# Antibody design review: peptidase inhibitor I78

This site on peptidase inhibitor I78 poses a problem of mixed chemistry. Acidic side chains lie near an arginine, exposed backbone and small nonpolar patches, so a binder must replace the hydrogen bonds to water of the polar groups it buries. All structures and outcomes here are computational predictions, not experimental measurements.

Target sequence: MKRYSPFLALPLLAACATTAPEGEAMPPARDMGGPCDASGVQDHLGHRASAESGATLMRLTGATTLRWVPPRTAVTMDFRPDRLTVTYDDNYVIEQISCG

Starting antibody Fv: VH: QVQLVESGGGVVRPGRSLRLSCAASGFTVSSYNMNWVRQAPGKGLEWVAYISSTLGSPYYRDSVKGRFTISRDDSKNTLYLQMNSLRTEDTAVYYCARHTLLDPTDDYRIYSMEVWGLGTTVTVSS VL: DIVMTQSPLSLSVTPGEPASISCRSSQSLYDSQLGNLLDWYLQKPGHSPQLLIYLASNRASGVPDRFSGSGSGTEYTLKISRVEAEDVGVYYCMQSLNLPYTFGQGTKLEIK

Here is the predicted structure of the unmutated complex.
Amino acid sequence: MKRYSPFLALPLLAACATTAPEGEAMPPARDMGGPCDASGVQDHLGHRASAESGATLMRLTGATTLRWVPPRTAVTMDFRPDRLTVTYDDNYVIEQISCG
Amino acid sequence: QVQLVESGGGVVRPGRSLRLSCAASGFTVSSYNMNWVRQAPGKGLEWVAYISSTLGSPYYRDSVKGRFTISRDDSKNTLYLQMNSLRTEDTAVYYCARHTLLDPTDDYRIYSMEVWGLGTTVTVSS
Amino acid sequence: DIVMTQSPLSLSVTPGEPASISCRSSQSLYDSQLGNLLDWYLQKPGHSPQLLIYLASNRASGVPDRFSGSGSGTEYTLKISRVEAEDVGVYYCMQSLNLPYTFGQGTKLEIK
């Protein structure tokens, strides 16, 4: 399902009942792959940036998209809750792992 | 001429601190990923720490985490290893080593430690 | 941590004869984009380590062609086709796939 709402907390905002009846609630946006959570993978800092490590990190974090950030590369400041962002250095050493 | 020269070694008691310096010439330290590698007397090589050229991200072997800090000072073109709470098992010759950046004159990208310093000796004894 | 195991740990060779040193890793060092992330270093007596071979099979600058590296995955070999007196020292394999980088125990090469 496409993500089109902020976090699952938005369905809680819809629970304010002023915008939609609970029994007729519009389906909240759901993460088809689950929310990205990078808190459990920080021990992968220092591993090599590769197709293999990218696939492993995607599986462990629940992310549905992956953004590699090479050295000296600017990225957009947008936040995407399903995206894993991984930065690496000139030796392909992973130095940051985050969701967004 | 590309060169690395370590200094700051000495004889200290356990629990004390030392700061090792690695002075670089012929290149800019902050442009390269850098390492400290040590060798206990009569023993093999052991990687200690790494600092990235991009974000300055430090990495350590488990046995030195929380005690050692790798850093660099760009104005002095020098890499450092601050060693706190020293133990007898930290006794070693310490080398700094530079990774090679992409070199278009080679057929392959070299990501290995191609430039090594002369070493400085740390002795931790009671 | 990736464990690197060298054999033999000591080697005594007659000048002009070949030598072979093996290195095994506890997991594959192969990366589909970068290749086999294994280096060989030589430390001559009284000297700092020097890079001999990178990416398993590539000679570093200035290394004579009598040195050759081979292998893939978890098994690697350094060969010296004809050992010379200047080849004396300790040879180390090292994996550069993941931090912490790890070395084999070293192989001391001596001349008979």

Numbering is sequential along each chain. The prefixes H: and L: mark the binder's heavy and light chains; target residues have none. Initially, CDR-H2 faces the strand residues D89, V93 and E95, CDR-H1 and CDR-H3 meet N91, and the light chain covers G46 to R48 and Y92. This design serves as the first lead.

## Design 1

H:Y50R in CDR-H2 accompanies L:L34Y in CDR-L1 and L:S96D in CDR-L3. Computed binding goes down sharply. In the current lead, H:Y50 hydrogen-bonds to D89 and rests against V93, L:L34 touches R48 and Y92, and L:S96 has no steady partner. The variant cannot be placed reliably, so its contacts are unknown. Arginine may complement D89 in charge yet fit poorly beside V93.

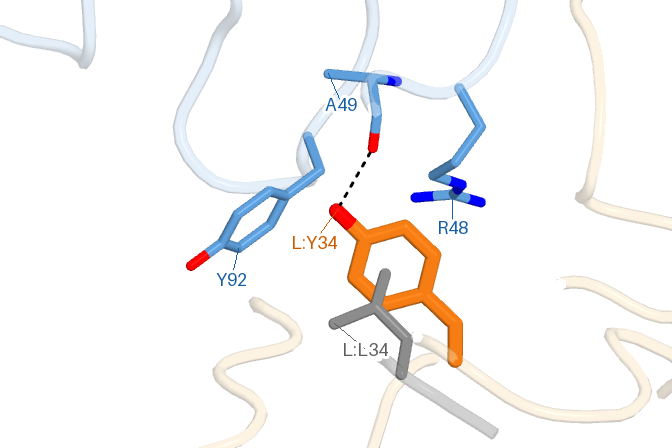
L:L34Y, with the old side chain gray, the new one orange, and target R48, A49 and Y92 blue. In every panel, a dashed line is a polar contact in that particular model; some don't hold up in repeat predictions, and the text doesn't count them.

## Design 2

With H:N33K in CDR-H1 and H:Y50H in CDR-H2, the modelled interface deteriorates severely. The original residues hydrogen-bond to N91 and D89 respectively, and no dependable pose emerges without them. Lysine may be too long for the first bond, and histidine too short for the second.

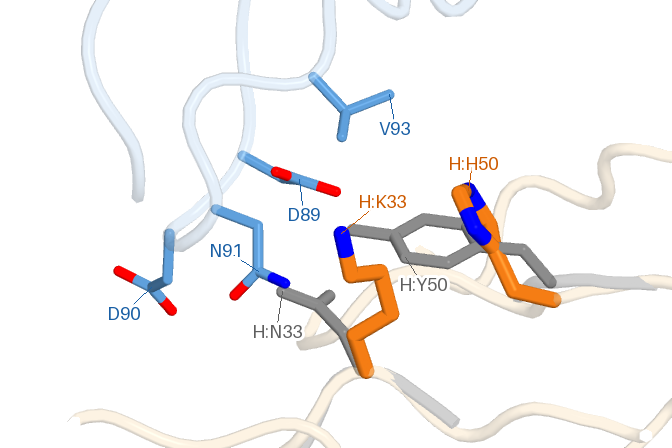
H:N33K and H:Y50H laid onto the earlier pose, near target D89, N91 and V93.

## Design 3

Pairing H:S57R in CDR-H2 with L:S96E in CDR-L3 leaves computed binding about level, and neither is kept. Serine's hydrogen bond to E95 gives way to an arginine bond to that residue's backbone. The backbones of L:E96 and H:T100 gain bonds to R48 and N91 respectively, but some packing against N91 and Q96 disappears. Gains and losses plausibly cancel.

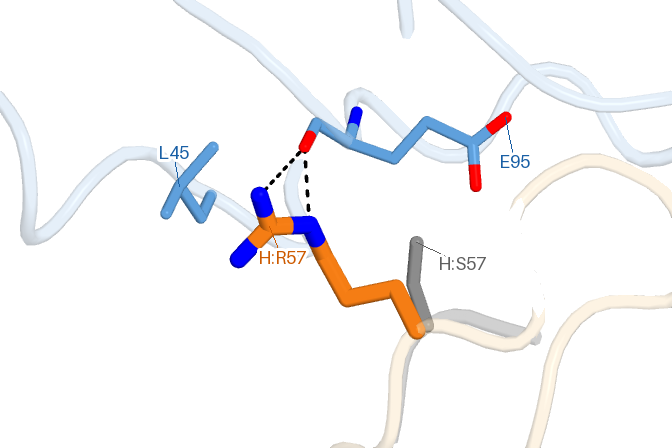
H:S57R near target L45 and E95, with the old binder laid onto the new pose.

## Design 4

The CDR-L1 pair L:D31N and L:S32H underperforms in silico. Both positions previously make little or no contact; now L:N31 hydrogen-bonds to S50 and L:H32 to the helical E52. However, L:N98 loses its bond to the R48 backbone, which may be worth more than the additions.

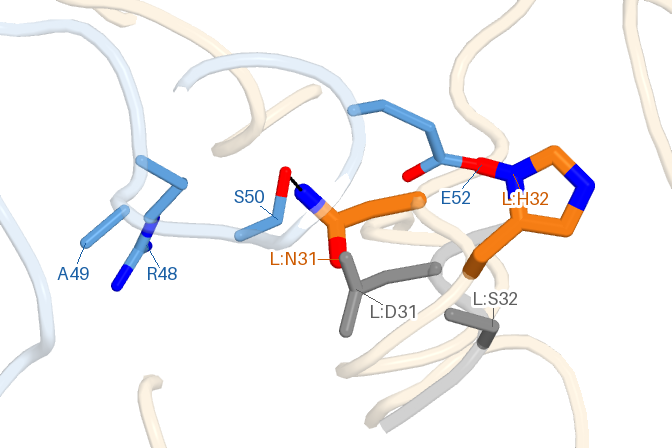
L:D31N and L:S32H beside target R48, S50 and E52.

## Design 5

CDR-H2 receives H:Y50R, H:L55I and H:Y59D, and computed binding falls steeply. Besides the H:Y50 contacts, this puts at risk H:L55 against E95 and Q96, and H:Y59, which covers L45, G46 and V93 and bonds to the I94 backbone. The new pose is uncertain, but charges seem poor replacements for rings on this nonpolar patch.

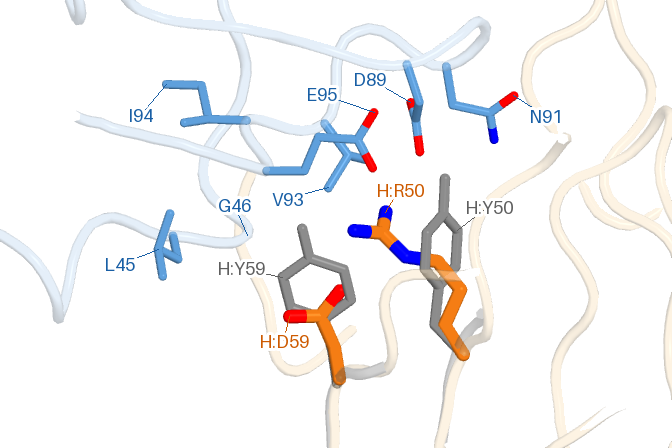
H:Y59D and H:Y50R laid onto the earlier pose, near target L45, D89, V93 and I94.

## Design 6

CDR-H3 receives H:D103Y and H:Y108L, and CDR-L1 receives L:L34F. The modelled interface improves, making this the current lead. Neither heavy-chain position steadily touches the target before or after. Phenylalanine keeps leucine's contacts with R48 and Y92, whose flat groups may suit a ring. Hydrogen bonds also appear from H:S53 to D90 and from the L:S32 backbone to E52. No single substitution can be credited.

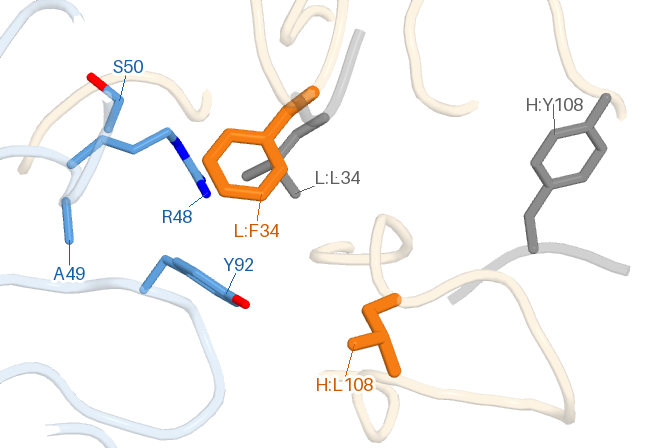
L:L34F and H:Y108L, shown with target R48, S50 and Y92.

## Design 7

H:T54S in CDR-H2, H:I110V in CDR-H3 and L:L97Y in CDR-L3 together outperform the current lead in silico, and all carry forward. Serine retains threonine's bond to E95 while shedding contact with P71 and D89. Tyrosine, like leucine, lies against R48, and H:V110 remains unengaged. Nearby, L:D31 forms a salt bridge with R48 and no longer sits close to the like-charged E52, an electrostatic change that may explain the gain.

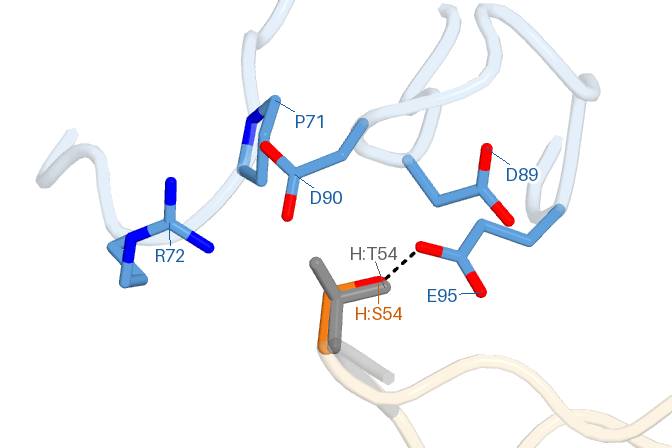
H:T54S among target P71, D89 and E95.

## Design 8

H:Y50T in CDR-H2 joins L:F34E and L:L37W in CDR-L1. Computed binding drops far below the current lead's, with no trustworthy pose. Threonine probably cannot span D89 and V93 as tyrosine does. Both original light-chain residues touch R48, where glutamate removes an aromatic surface and tryptophan may cause crowding.

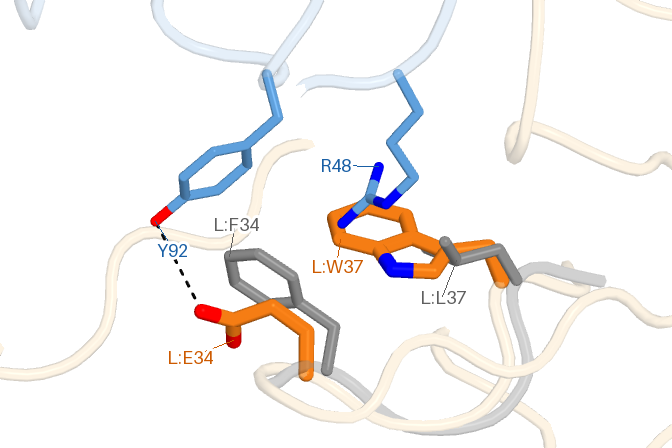
L:F34E and L:L37W beside target R48 and Y92.

## Design 9

With H:L55G in CDR-H2, L:Q33I in CDR-L1 and L:N98E in CDR-L3, the modelled interface deteriorates greatly. Glycine gives up leucine's contact with E95 and Q96, and neighbouring H:S57 also releases E95. Isoleucine cannot supply glutamine's hydrogen bond to Y92. Glutamate still touches target H47 but loses the bond to the R48 backbone, perhaps because it lacks asparagine's donor group.

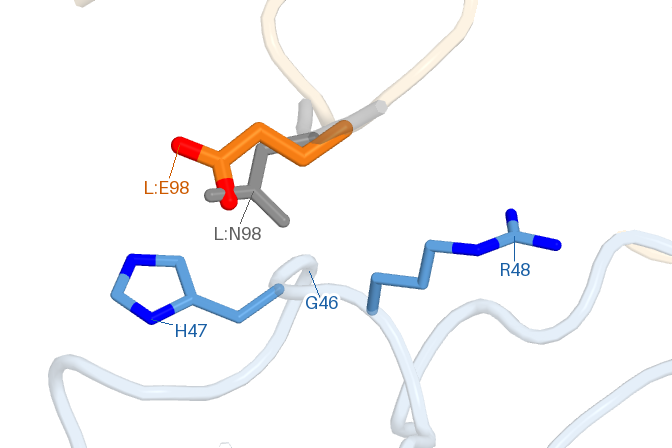
L:N98E next to target G46, H47 and R48.

## Design 10

The combination of H:S57K in CDR-H2, H:Y111N in CDR-H3 and L:D31W in CDR-L1 underperforms badly in silico. Lysine bonds to the E95 backbone in place of serine's contacts, and asparagine trades packing against D90 for a bond to its backbone. Tryptophan spreads over R48, S50 and Y92, but the salt bridge disappears and L:Q33 leaves Y92. Added bulk may displace better-matched polar contacts.

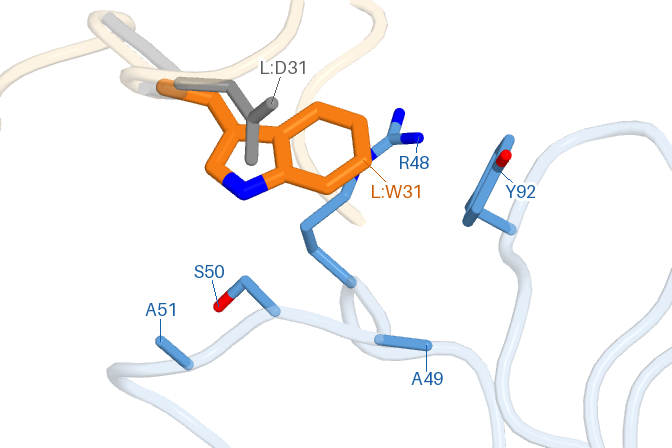
L:D31W with target R48, S50 and Y92.

## Design 11

H:L55Y in CDR-H2 comes with the reversion L:Y97L and with L:L99N, both in CDR-L3. Computed binding goes down heavily, and the complex has no reliable arrangement. The replaced residues contact E95 and Q96, R48, and G46 and V93, respectively. L:L99 also pairs backbone to backbone with G46; asparagine could keep that bond in principle, but leucine's nonpolar packing may hold it in position.

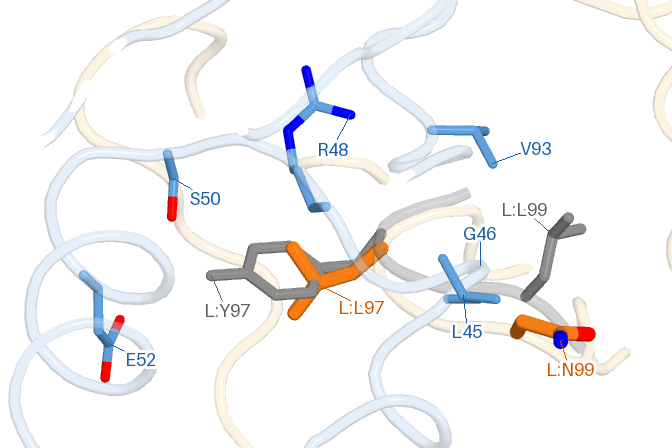
L:L99N and L:Y97L laid onto the earlier pose, near target G46, R48 and V93.

## Design 12

With H:H99Y in CDR-H3 and L:S96D in CDR-L3, computed binding goes up, and this becomes the current lead. Tyrosine stays against N91 without histidine's hydrogen bond. Where L:S96 only grazes R48, the backbones of L:D96 and L:Y97 now bond to it, while the L:D31 salt bridge is lost. R48 may be better seated against CDR-L3, although either substitution could drive the gain.

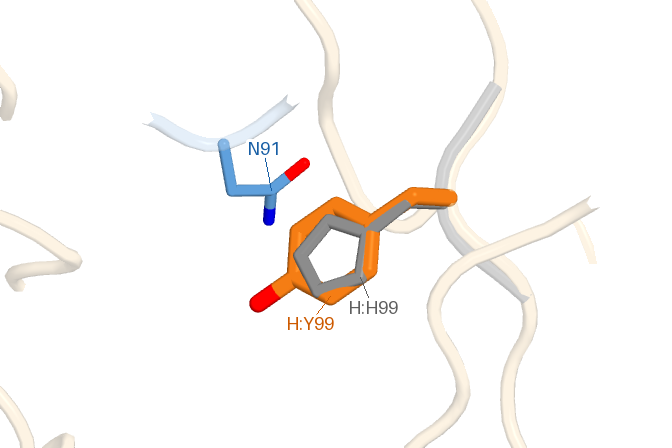
H:H99Y beside target N91, with the old binder laid onto the new pose.

## Design 13

H:L101F in CDR-H3 plus L:S32Y in CDR-L1 underperforms in silico. Neither position has a steady contact in the current lead. Phenylalanine now reaches D90, while tyrosine finds no partner. Packing is lost between H:N33 and N91, L:D31 and R48, and L:Q33 and Y92, suggesting that the larger rings disturb their neighbours.

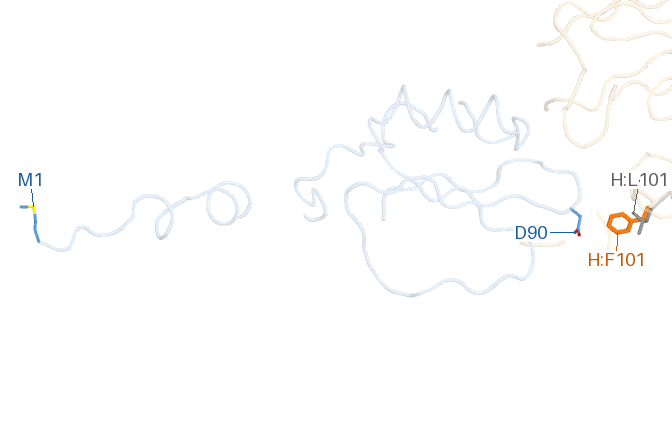
H:L101F with target M1 and D90.

## Design 14

CDR-H3 takes H:L101P and H:R109G, and the modelled interface deteriorates. Neither position steadily engages the target in either form, so contacts do not explain the result. Proline and glycine may alter the loop's shape or flexibility.

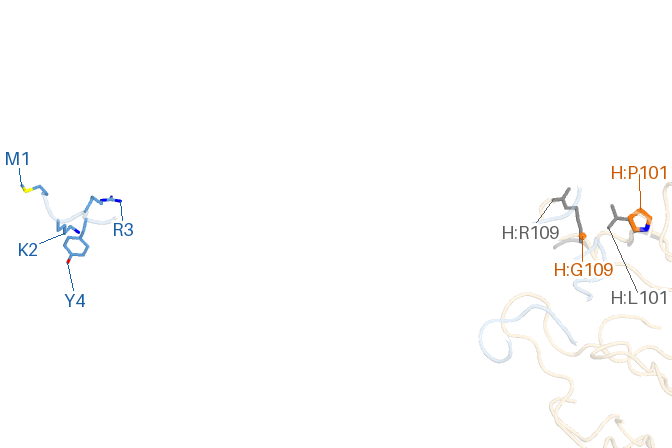
H:R109G and H:L101P, shown with target M1 through Y4.

## Design 15

H:Y59V in CDR-H2 is combined with L:N98Q and L:Y101Q in CDR-L3. The decline in computed binding is large. Valine merely brushes G46, giving up L45, V93 and the I94 backbone bond. The longer L:Q98 keeps target H47 but misses the R48 backbone, and L:Q101 loses slight contact with N91 and V93. H:L55 and H:S57 also lose contacts with E95. The returning L:D31 salt bridge apparently cannot compensate.

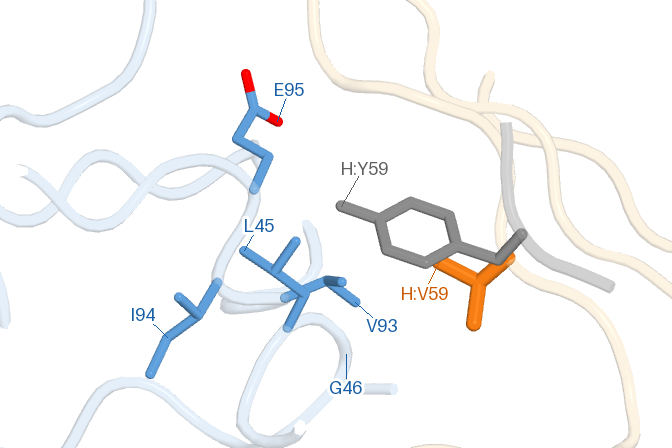
H:Y59V facing target L45, G46, V93 and I94.

## Design 16

H:R109Y in CDR-H3 with L:Q33D in CDR-L1 underperforms by a wide margin in silico. The previously unengaged heavy-chain position gains a backbone-to-backbone bond with R3. Aspartate, shorter than glutamine and charged, loses both the hydrogen bond and the packing with Y92, a plausible but unisolated cause.

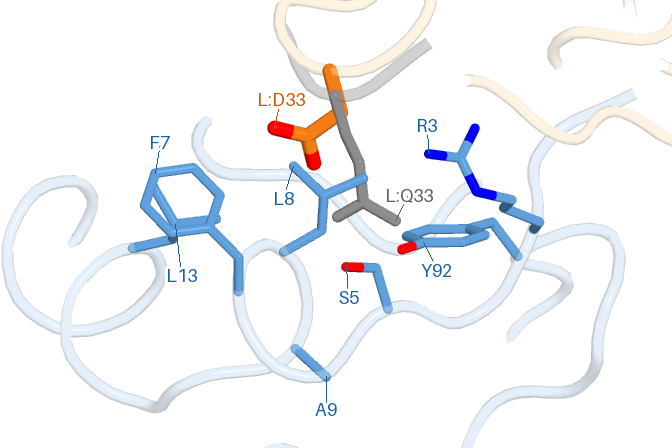
L:Q33D with target R3, F7 and Y92.

## What the predictions favor

Design 12 is the best overall, with computed binding far above the start. It carries H:T54S, H:H99Y, H:D103Y, H:Y108L, H:I110V, L:L34F, L:S96D and L:L97Y.

Final sequence: VH: QVQLVESGGGVVRPGRSLRLSCAASGFTVSSYNMNWVRQAPGKGLEWVAYISSSLGSPYYRDSVKGRFTISRDDSKNTLYLQMNSLRTEDTAVYYCARYTLLYPTDDLRVYSMEVWGLGTTVTVSS VL: DIVMTQSPLSLSVTPGEPASISCRSSQSLYDSQFGNLLDWYLQKPGHSPQLLIYLASNRASGVPDRFSGSGSGTEYTLKISRVEAEDVGVYYCMQDYNLPYTFGQGTKLEIK

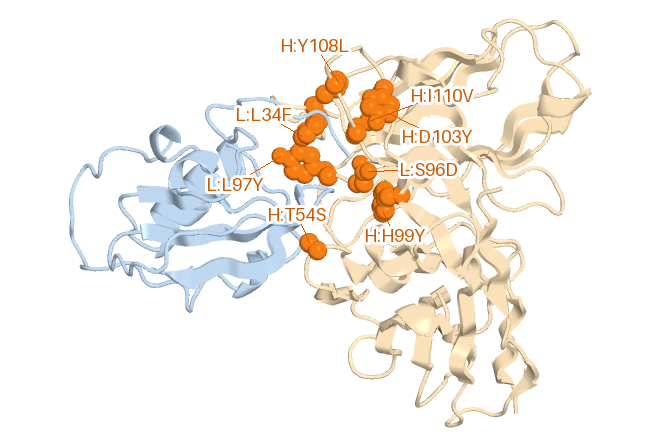
The final complex, with the target pale blue, the binder pale orange and side chains that differ from the start as orange spheres.

Because substitutions come in groups, preferences at single positions are inferences. On the heavy chain, the predictions favor tyrosines H:Y50 and H:Y59, which cover V93 while bonding to D89 and the I94 backbone. They favor small hydroxyls around E95 (H:S52, H:S54, H:S57) with nonpolar H:L55 alongside, and the amide H:N33 and aromatic H:Y99 at N91.

On the light chain, they favor L:Q33 and L:F34 against Y92, backbone bonds from L:D96 and L:Y97 to R48, the short amide L:N98 at the R48 backbone, and nonpolar L:L99 over G46 and V93.

The predictions disfavor replacing either CDR-H2 tyrosine, H:L55, L:Q33 or L:N98: every design that does so underperforms. Designs adding positive charge near the acidic residues bring no modelled gain, and extra contacts at the edge seem a poor trade for the established hydrogen bonds to the target's backbone.